Designing a minibinder against a Streptomyces phosphopantetheinyl transferase

The site on this target, a 4'-phosphopantetheinyl transferase superfamily protein from an unclassified Streptomyces, posed a problem of mixed chemistry. Aromatic rings lay among acidic and basic side chains, so a binder had to cover greasy surface without stranding charges away from water. The starting design was a 94-residue helical minibinder. All structures and outcomes here were predicted by computation, and none came from an assay.

Target sequence: MVVPGAEAVGVDIENGVITPRAAGFVLAERERRTLLGPPGGYTARDLFAAKEAAFKALSSMGRLGDFTFWRIGLRRFGDGLLASYRGEPVPVWVRSEADLSFAVAIRR

Starting binder, the initial working design: RLLRFSARQMREYQRVYRKILEFMDRLGSGSLDLDEVAAAVREIKRDMRRLLGDNFRRDFDEFLDDVKRYVDRSIEDEERKEEIHDVLDALEDA

Here is the predicted structure of the unmutated complex.
């Protein structure tokens, strides 16, 4: 039996505040409605970090098709998130501590 | 053709992303006049050209399209919307 391994890892650390206005550009309406705050549980900084981590993972494999990181879509996946870029899924996990968000994206 | 960035290029890329976030925050708050909007977008255009080379055009056009959508949903004053659209259209490869 073959166990698949990770082909790429992306990490991102973010501090500070992502304003609601900037979040309005970076996050699609569905992402804001379903993932932000209660009941979503994530901050905008968390979701920005998640998209950046996914972007880095895809870039390291030469799989990135454009510059527009905000078009990477996020949805719930298990106890984390699944990033989607041009049909390619990338699992992402995010933790918040104090003023920092830490995201790790792992491409299969 | 797919993009692949070195660690240095990725840091520069993230710097441009932060400029975009700051621009969108200021645009959405109404704190920029039209000349400031044009100047900010030109700066982002130059940054994207520097990072992406000859391939920057598609990404820049997509950025402008997304900014226009943001303006349409986020700014209520119809005259202000049209003024911003006119600025963005002028900066699109006219």
């Amino acid at each position: 039996m073959v166990v698949p391994g990770a082909e790429a890892v992306g990490v991102d650390i973010e501090n500070g505040v992502i304003t609601p206005r900037a979040a309005g550009f970076v996050l699609a309406e569905r992402e804001r409605r379903t993932l932000l705050g209660p009941p979503g549980g994530y901050t905008a900084r968390d979701l920005f970090a998640a998209k950046e981590a996914a972007f880095k993972a895809l870039s390291s494999m030469g799989r990135l098709g454009d510059f527009t990181f905000w078009r990477i879509g996020l949805r719930r996946f298990g106890d984390g998130l699944l990033a989607s870029y041009r049909g390619e899924p990338v699992p992402v996990w995010v933790r918040s501590e104090a003023d920092l968000s830490f995201a790790v994206a792992i491409r299969r | 053709r797919l993009l692949r960035f070195s660690a240095r290029q990725m840091r520069e890329y993230q710097r441009v992303y932060r400029k975009i976030l700051e621009f969108m925050d200021r645009l959405g708050s109404g704190s920029l006049d039209l000349d400031e909007v044009a100047a900010a977008v030109r700066e982002i255009k130059r940054d994207m050209r520097r990072l992406l080379g000859d391939n920057f055009r598609r990404d820049f056009d997509e950025f402008l399209d997304d900014v226009k959508r943001y303006v349409d949903r986020s700014i209520e004053d119809e005259e202000r919307k049209e003024e911003i659209h006119d600025v963005l259209d002028a900066l699109e490869d006219a």

1. With Arg4His and Arg18Asn in the binder, the working design was predicted to remain the better binder, so neither was kept. In the N-terminal loop, Arg4 had hydrogen-bonded to the backbone of target Ser60, whereas His4 only rested against that residue. In helix 1, position 18 gave up a marginal touch on target Glu14. The lost hydrogen bond seemed the likelier cost.

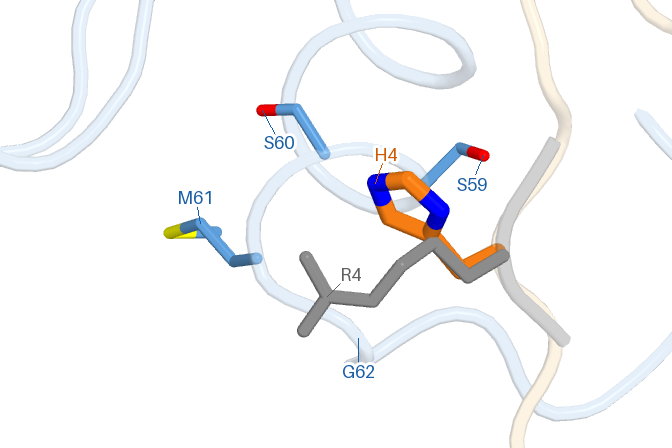
Arg4His beside target Ser60 and Gly62, with the old side chain gray, the new one orange and target residues blue. Here and below, any dashes link polar atoms that lie close in one sampled model; the discussion ignores those that don't recur across predictions.

2. Met10Ile with Gln14Met, both in helix 1, was predicted to disfavor complex formation strongly, and was dropped. Met10 had lain against target Phe55 and Lys56, but the shorter, branched isoleucine only grazed Lys56. Met14 exchanged a hydrogen bond to target Asp12 for packing against target Glu52. Poorer reach and a nonpolar group among acids may both have hurt.

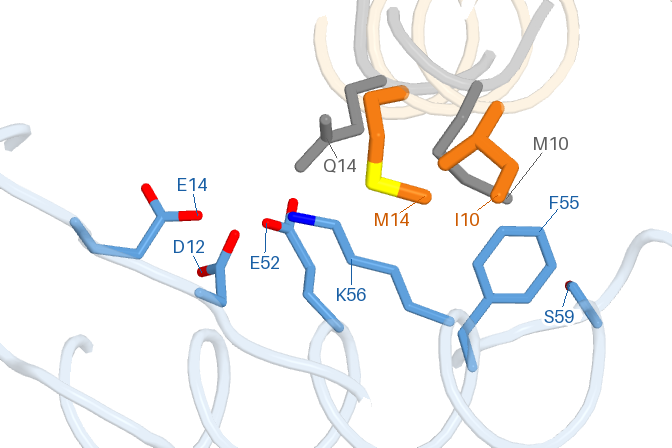
Gln14Met and Met10Ile with target Asp12, Glu52, Phe55 and Lys56.

3. Introducing Arg4Gln, Asp59Thr and Phe63Tyr gave no real shift in predicted binding, and the working design stood. Gln4 preserved the hydrogen bond to target Ser60. In helix 3, Tyr63 still covered target Phe25 and Trp70. Thr59 lost a hydrogen bond to the backbone of target Phe67 but also removed a like charge near target Asp66, perhaps an even trade.

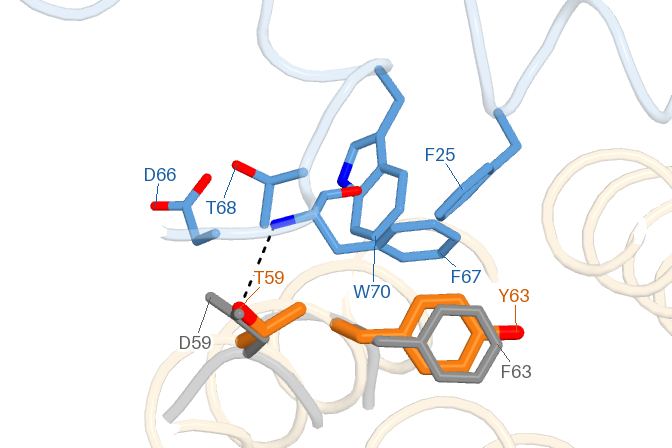
Asp59Thr and Phe63Tyr with target Phe25, Asp66, Phe67 and Trp70.

4. This trial looked at Val16Glu and Arg18Ile. The predicted call was essentially unchanged binding, and neither was adopted. Glu16 still leaned on target Phe67, presumably through its methylene groups, while Ile18 made no lasting contact. The hydrogen bond from binder Gln14 to target Asp12 also vanished, suggesting that it had contributed little.

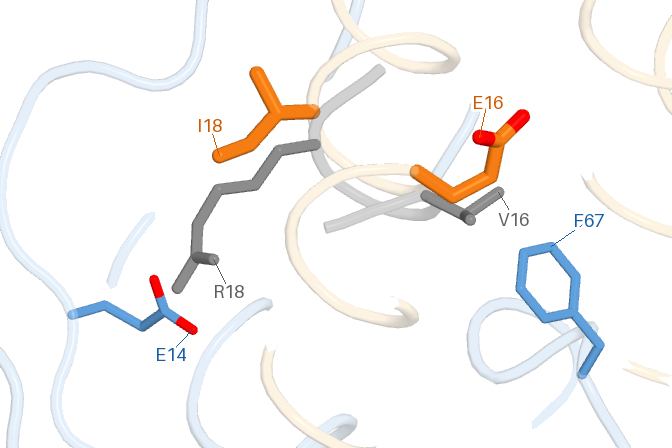
Val16Glu and Arg18Ile with target Glu14 and Phe67.

5. With Gln14Lys and Glu62Ile, the variant was predicted to outperform the working design, and replaced it. Where glutamine had offered a hydrogen bond, Lys14 formed salt bridges with target Asp12 and Glu14, plausibly outweighing its proximity to target Lys56. In helix 3, Ile62 surrendered a salt bridge to target Arg71, but packed against target Thr68 and Arg71 and removed a negative charge near target Asp66. Either substitution could have supplied the gain.

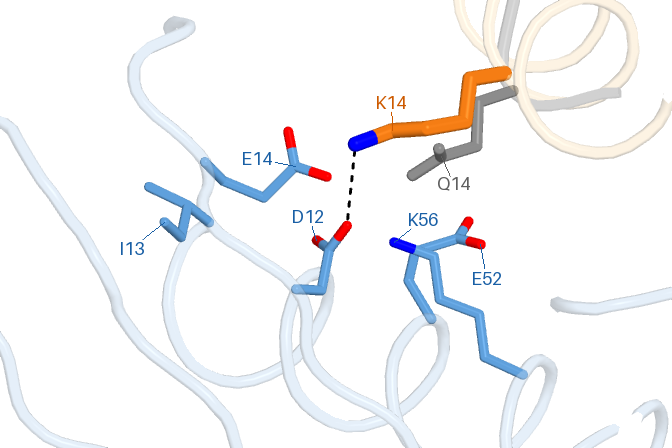
Gln14Lys with target Asp12, Glu14 and Lys56.

6. Tyr13Lys with Asp25Tyr was computed to disfavor complex formation heavily, and was discarded. No reliable pose emerged, so only the old contacts offered clues. Binder Tyr13 had hydrogen-bonded to target Glu52 amid target Phe55, Phe67 and Phe69, and binder Asp25 had bonded to target Thr19 and Arg21. A charge among the rings, or the removal of a salt bridge, might have been responsible.

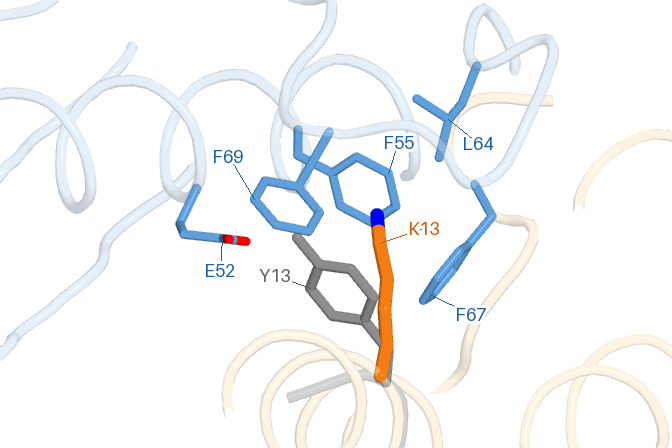
Tyr13Lys, laid onto the earlier design's pose, with target Glu52, Phe55, Phe67 and Phe69.

7. Introducing Tyr17Asp and Asp66Trp brought a steep decline in predicted binding, and both were rejected. The variant could not be placed with confidence. Binder Tyr17 had touched target Phe48, Glu52 and Phe69 and hydrogen-bonded to target Glu14, probably hostile surroundings for a carboxylate. In helix 3, binder Asp66 had held a hydrogen bond to target Trp70 and a salt bridge to target Arg71, a pairing that tryptophan could not reproduce.

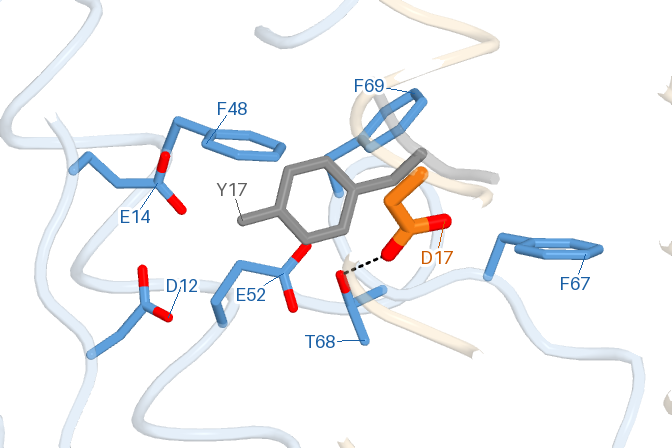
Tyr17Asp with target Glu14, Phe48, Glu52 and Phe69.

8. Next came Tyr13Trp and Asp66Gln. The predicted call was greatly reduced binding, so the working design stayed. Without a trustworthy pose, the cause remained uncertain. The indole may have been too large for the space beside target Phe55 and Phe67, and neutral glutamine could not have sustained the salt bridge to target Arg71.

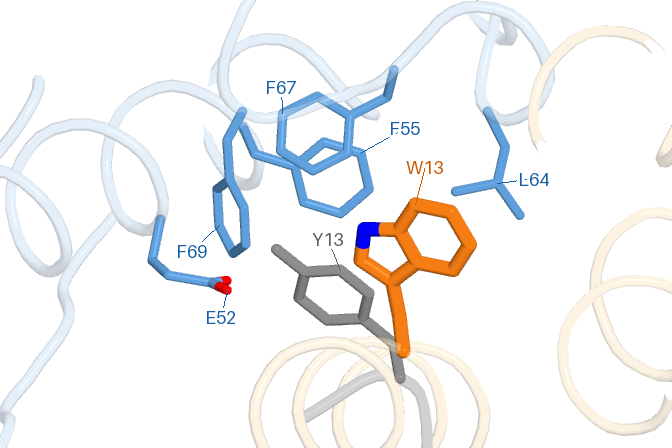
Tyr13Trp with target Glu52, Phe55, Phe67 and Phe69.

9. Once Tyr17His and Met48Tyr were made, the working design was outperformed in predicted binding, and both were carried forward. His17 hydrogen-bonded to target Glu52 instead of Glu14 and sat against target Phe55, Phe67 and Phe69. A compact polar ring seemed suited to this border between acids and aromatics. In helix 2, Tyr48 met target Phe67 as methionine had, now with an aromatic face. Their shares of the gain were not separated.

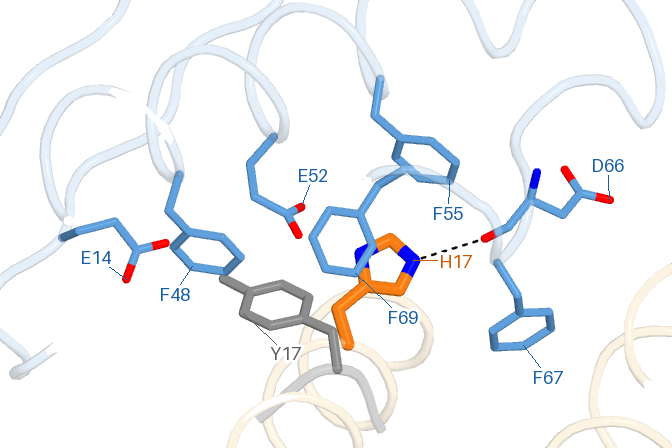
Tyr17His with target Glu14, Glu52, Phe55, Phe67 and Phe69.

10. Arg4Tyr, Asp25Tyr and Asp47Thr together were expected to disfavor complex formation sharply, and none was kept. Tyr25 still touched target Thr19 but lost both the hydrogen bond to it and the salt bridge to target Arg21. Tyr4 let go of target Ser60. Binder position 47 had no stable contact before or after, so the lost polar bonds offered the readiest explanation.

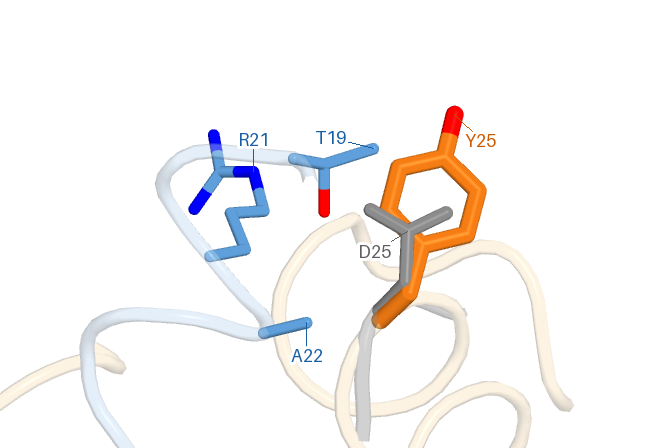
Asp25Tyr with target Thr19, Arg21 and Ala22.

11. Introducing Asp25Glu and Ile62Leu produced no appreciable shift in modelled binding, leaving the working design in place. Glu25 retained the hydrogen bond to target Thr19 and the salt bridge to target Arg21, which suggested that the carboxylate mattered more than chain length. Leu62 stayed on target Thr68 while trading contact with target Arg71 for target Asp66.

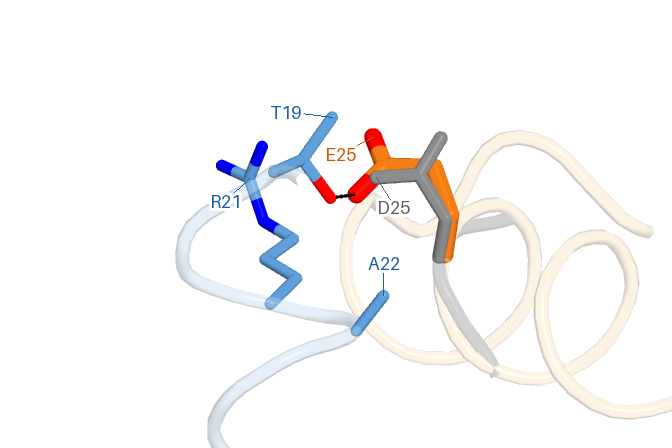
Asp25Glu with target Thr19, Arg21 and Ala22.

12. This trial examined Leu52Tyr and Asp66Gln. The prediction was much weaker binding, and the pair was set aside. In helix 2, Tyr52 kept its contact with target Phe67 and added a hydrogen bond to that residue's backbone. Gln66 lay against target Phe25 and Trp70, but without the hydrogen bond to Trp70 or the salt bridge to target Arg71. Those losses were the more visible cause, although the bulk of Tyr52 could not be excluded.

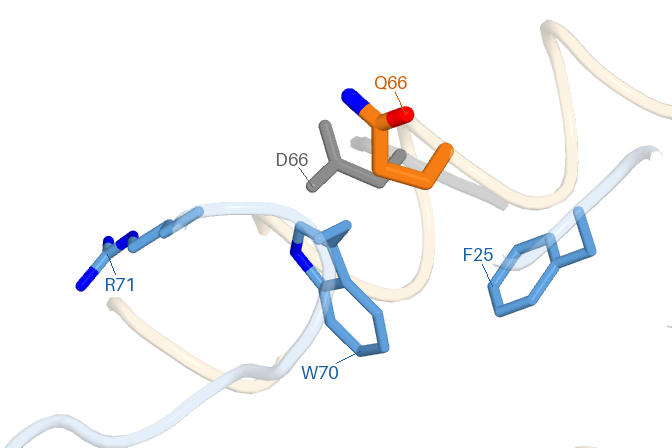
Asp66Gln with target Phe25, Trp70 and Arg71.

13. With Met10Trp and Leu52Thr, the variant roughly matched the working design in predicted binding and did not replace it. Trp10 preserved the packing against target Phe55 and Lys56 that isoleucine had largely lost, and also reached target Glu52. Thr52 still touched target Phe67. Binder position 10 apparently valued reach, while position 52 tolerated something smaller.

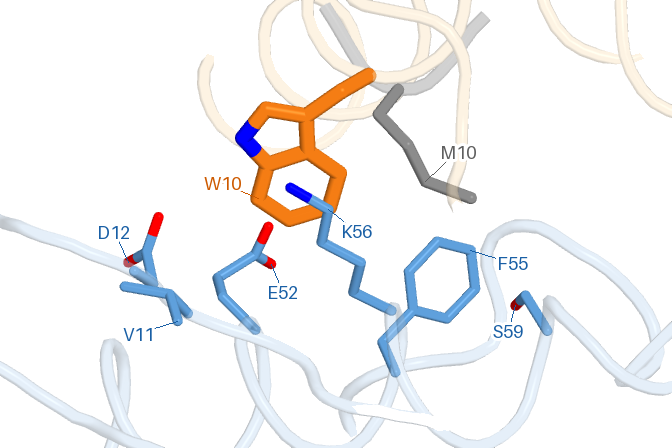
Met10Trp with target Glu52, Phe55 and Lys56.

14. Phe5Ile, Ile20Leu and Arg73Tyr were predicted to leave complex formation largely unaffected, and were not retained. Ile5 touched target Ser59, whereas Phe5 had no persistent contact in the working design. Leu20 kept target Trp70 but slipped off target Phe25, and Tyr73 lost a hydrogen bond to the backbone of target Gly24. A new backbone bond between binder Leu3 and target Gly62 may have helped offset these losses.

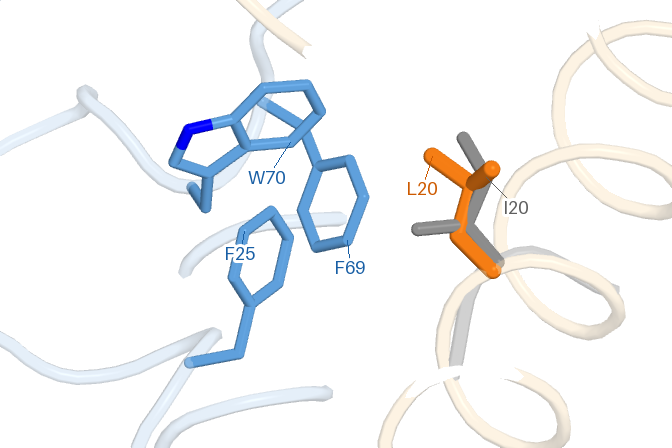
Ile20Leu with target Phe25, Phe69 and Trp70.

15. Introducing Arg1His and Ser29Ala left computed binding about where it was, so the working design continued unchanged. Arg1 had made no lasting contact, and His1 merely brushed target Gly65. Ala29 rested on target Arg21 just as serine had, implying that the hydroxyl added little.

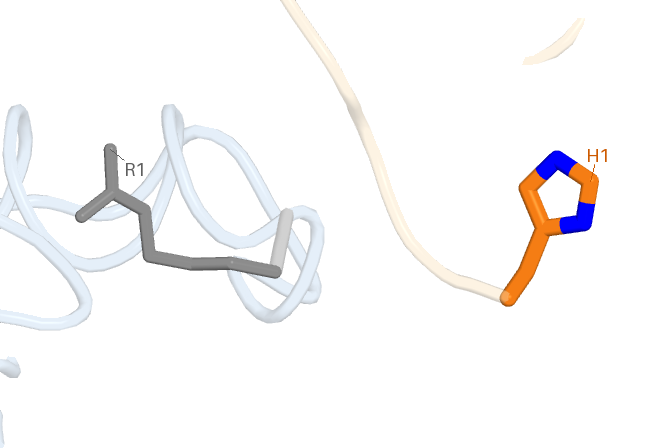
Arg1His, with the old binder laid onto the new pose and no target residue near enough to draw.

16. Tyr48Trp, Leu52Trp and Asp66Trp were examined together. The predicted call was a large loss of binding, and none was adopted. Trp48 stayed on target Phe67, but Trp52 left it for target Arg63, Leu64 and Gly65, and Trp66 lacked the polar bonds to target Trp70 and Arg71. The binder shifted, and its Tyr13 and Val16 came away from target Phe67. Crowding probably compounded the loss of the carboxylate.

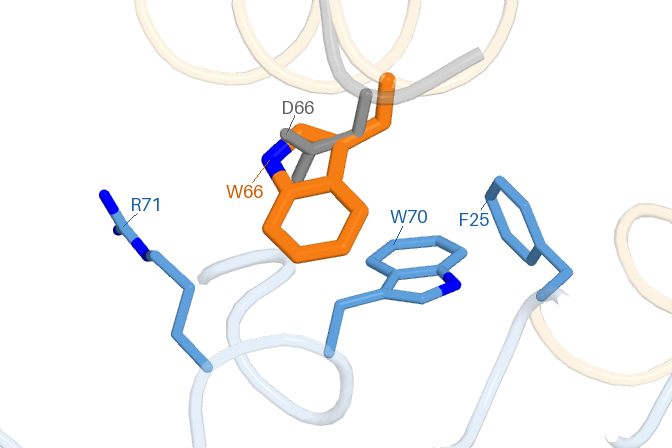
Asp66Trp with target Phe25, Trp70 and Arg71.

17. With Tyr13Ala, Val16Ile and Asp61Ser, the variant was predicted to surpass the working design, and took its place. Ala13 gave up target Phe55 but, like Ile16, touched target Phe67, while binder position 61 stayed off the interface. In the binder's loop, Leu3 gained contact with target Leu64 and Gly65, and the Phe5 backbone bonded to target Ser59. Removing the tyrosine ring may have let the loop settle, though no substitution was tested alone.

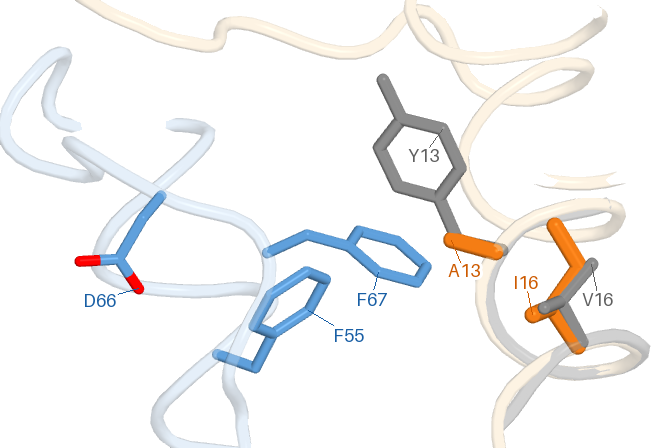
Tyr13Ala and Val16Ile with target Phe55, Asp66 and Phe67.

18. Leu3Gln with Arg73Asn was expected to leave complex formation about the same, and was not taken up. Gln3 lost leucine's packing but kept the backbone hydrogen bond with target Leu64, which needed no particular side chain. Asn73 lost the bond to target Gly24 while removing a positive charge near target Arg32, effects that may have cancelled.

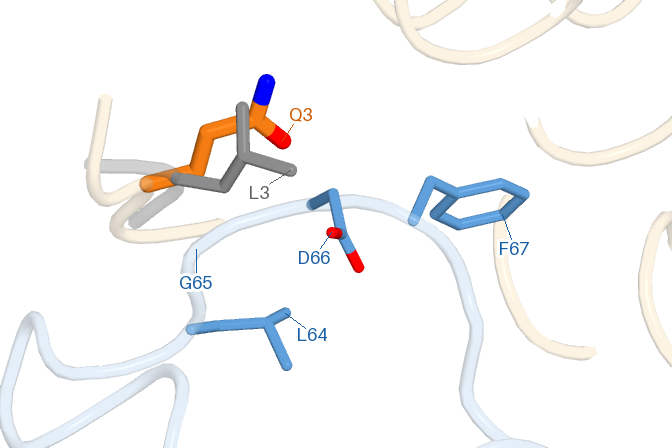
Leu3Gln with target Leu64, Gly65 and Asp66.

The best design was that of trial 17, which carried Tyr13Ala, Gln14Lys, Val16Ile, Tyr17His, Met48Tyr, Asp61Ser and Glu62Ile. It was predicted to bind far better than the start, with a confidently modelled interface.

Final binder sequence: RLLRFSARQMREAKRIHRKILEFMDRLGSGSLDLDEVAAAVREIKRDYRRLLGDNFRRDFSIFLDDVKRYVDRSIEDEERKEEIHDVLDALEDA

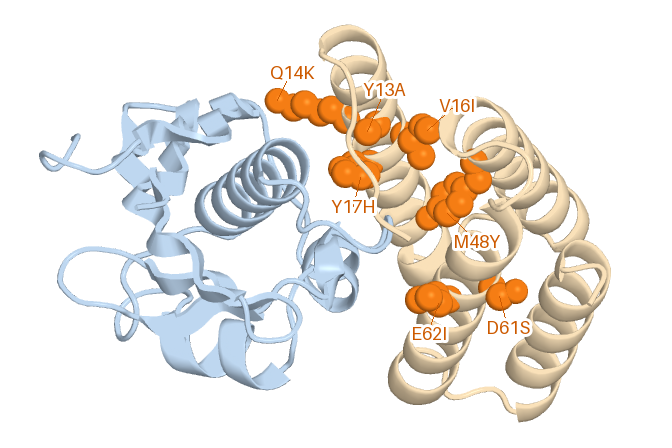
The whole final complex, with the target pale blue, the binder pale orange and side chains that differ from the start as orange spheres.

The predictions favored a close nonpolar cover over the target's aromatic rings. Binder Phe5, Ala13, Ile16, Tyr48, Leu51 and Leu52 surrounded target Phe67, while binder Ile20, Met24, Phe63 and Tyr70 covered the patch formed by target Phe25 and Trp70. Binder position 10 did best with a far-reaching side chain, methionine or tryptophan, and position 62 accepted isoleucine or leucine.

Around that cover, they favored matched polar partners on the binder: lysine at 14 for target Asp12 and Glu14, histidine at 17 for target Glu52, either acid at 25 for target Thr19 and Arg21, aspartate at 66 for target Trp70 and Arg71, and arginine or glutamine at 4 for the backbone of target Ser60. Because substitutions always came in groups, these assignments remained inferences. The most consistent warning was against removing the binder's carboxylate at 25 or 66, since every variant that did so fared far worse. The predictions also argued against lysine or tryptophan at 13, methionine at 14, aspartate at 17 and large aromatic side chains at 52.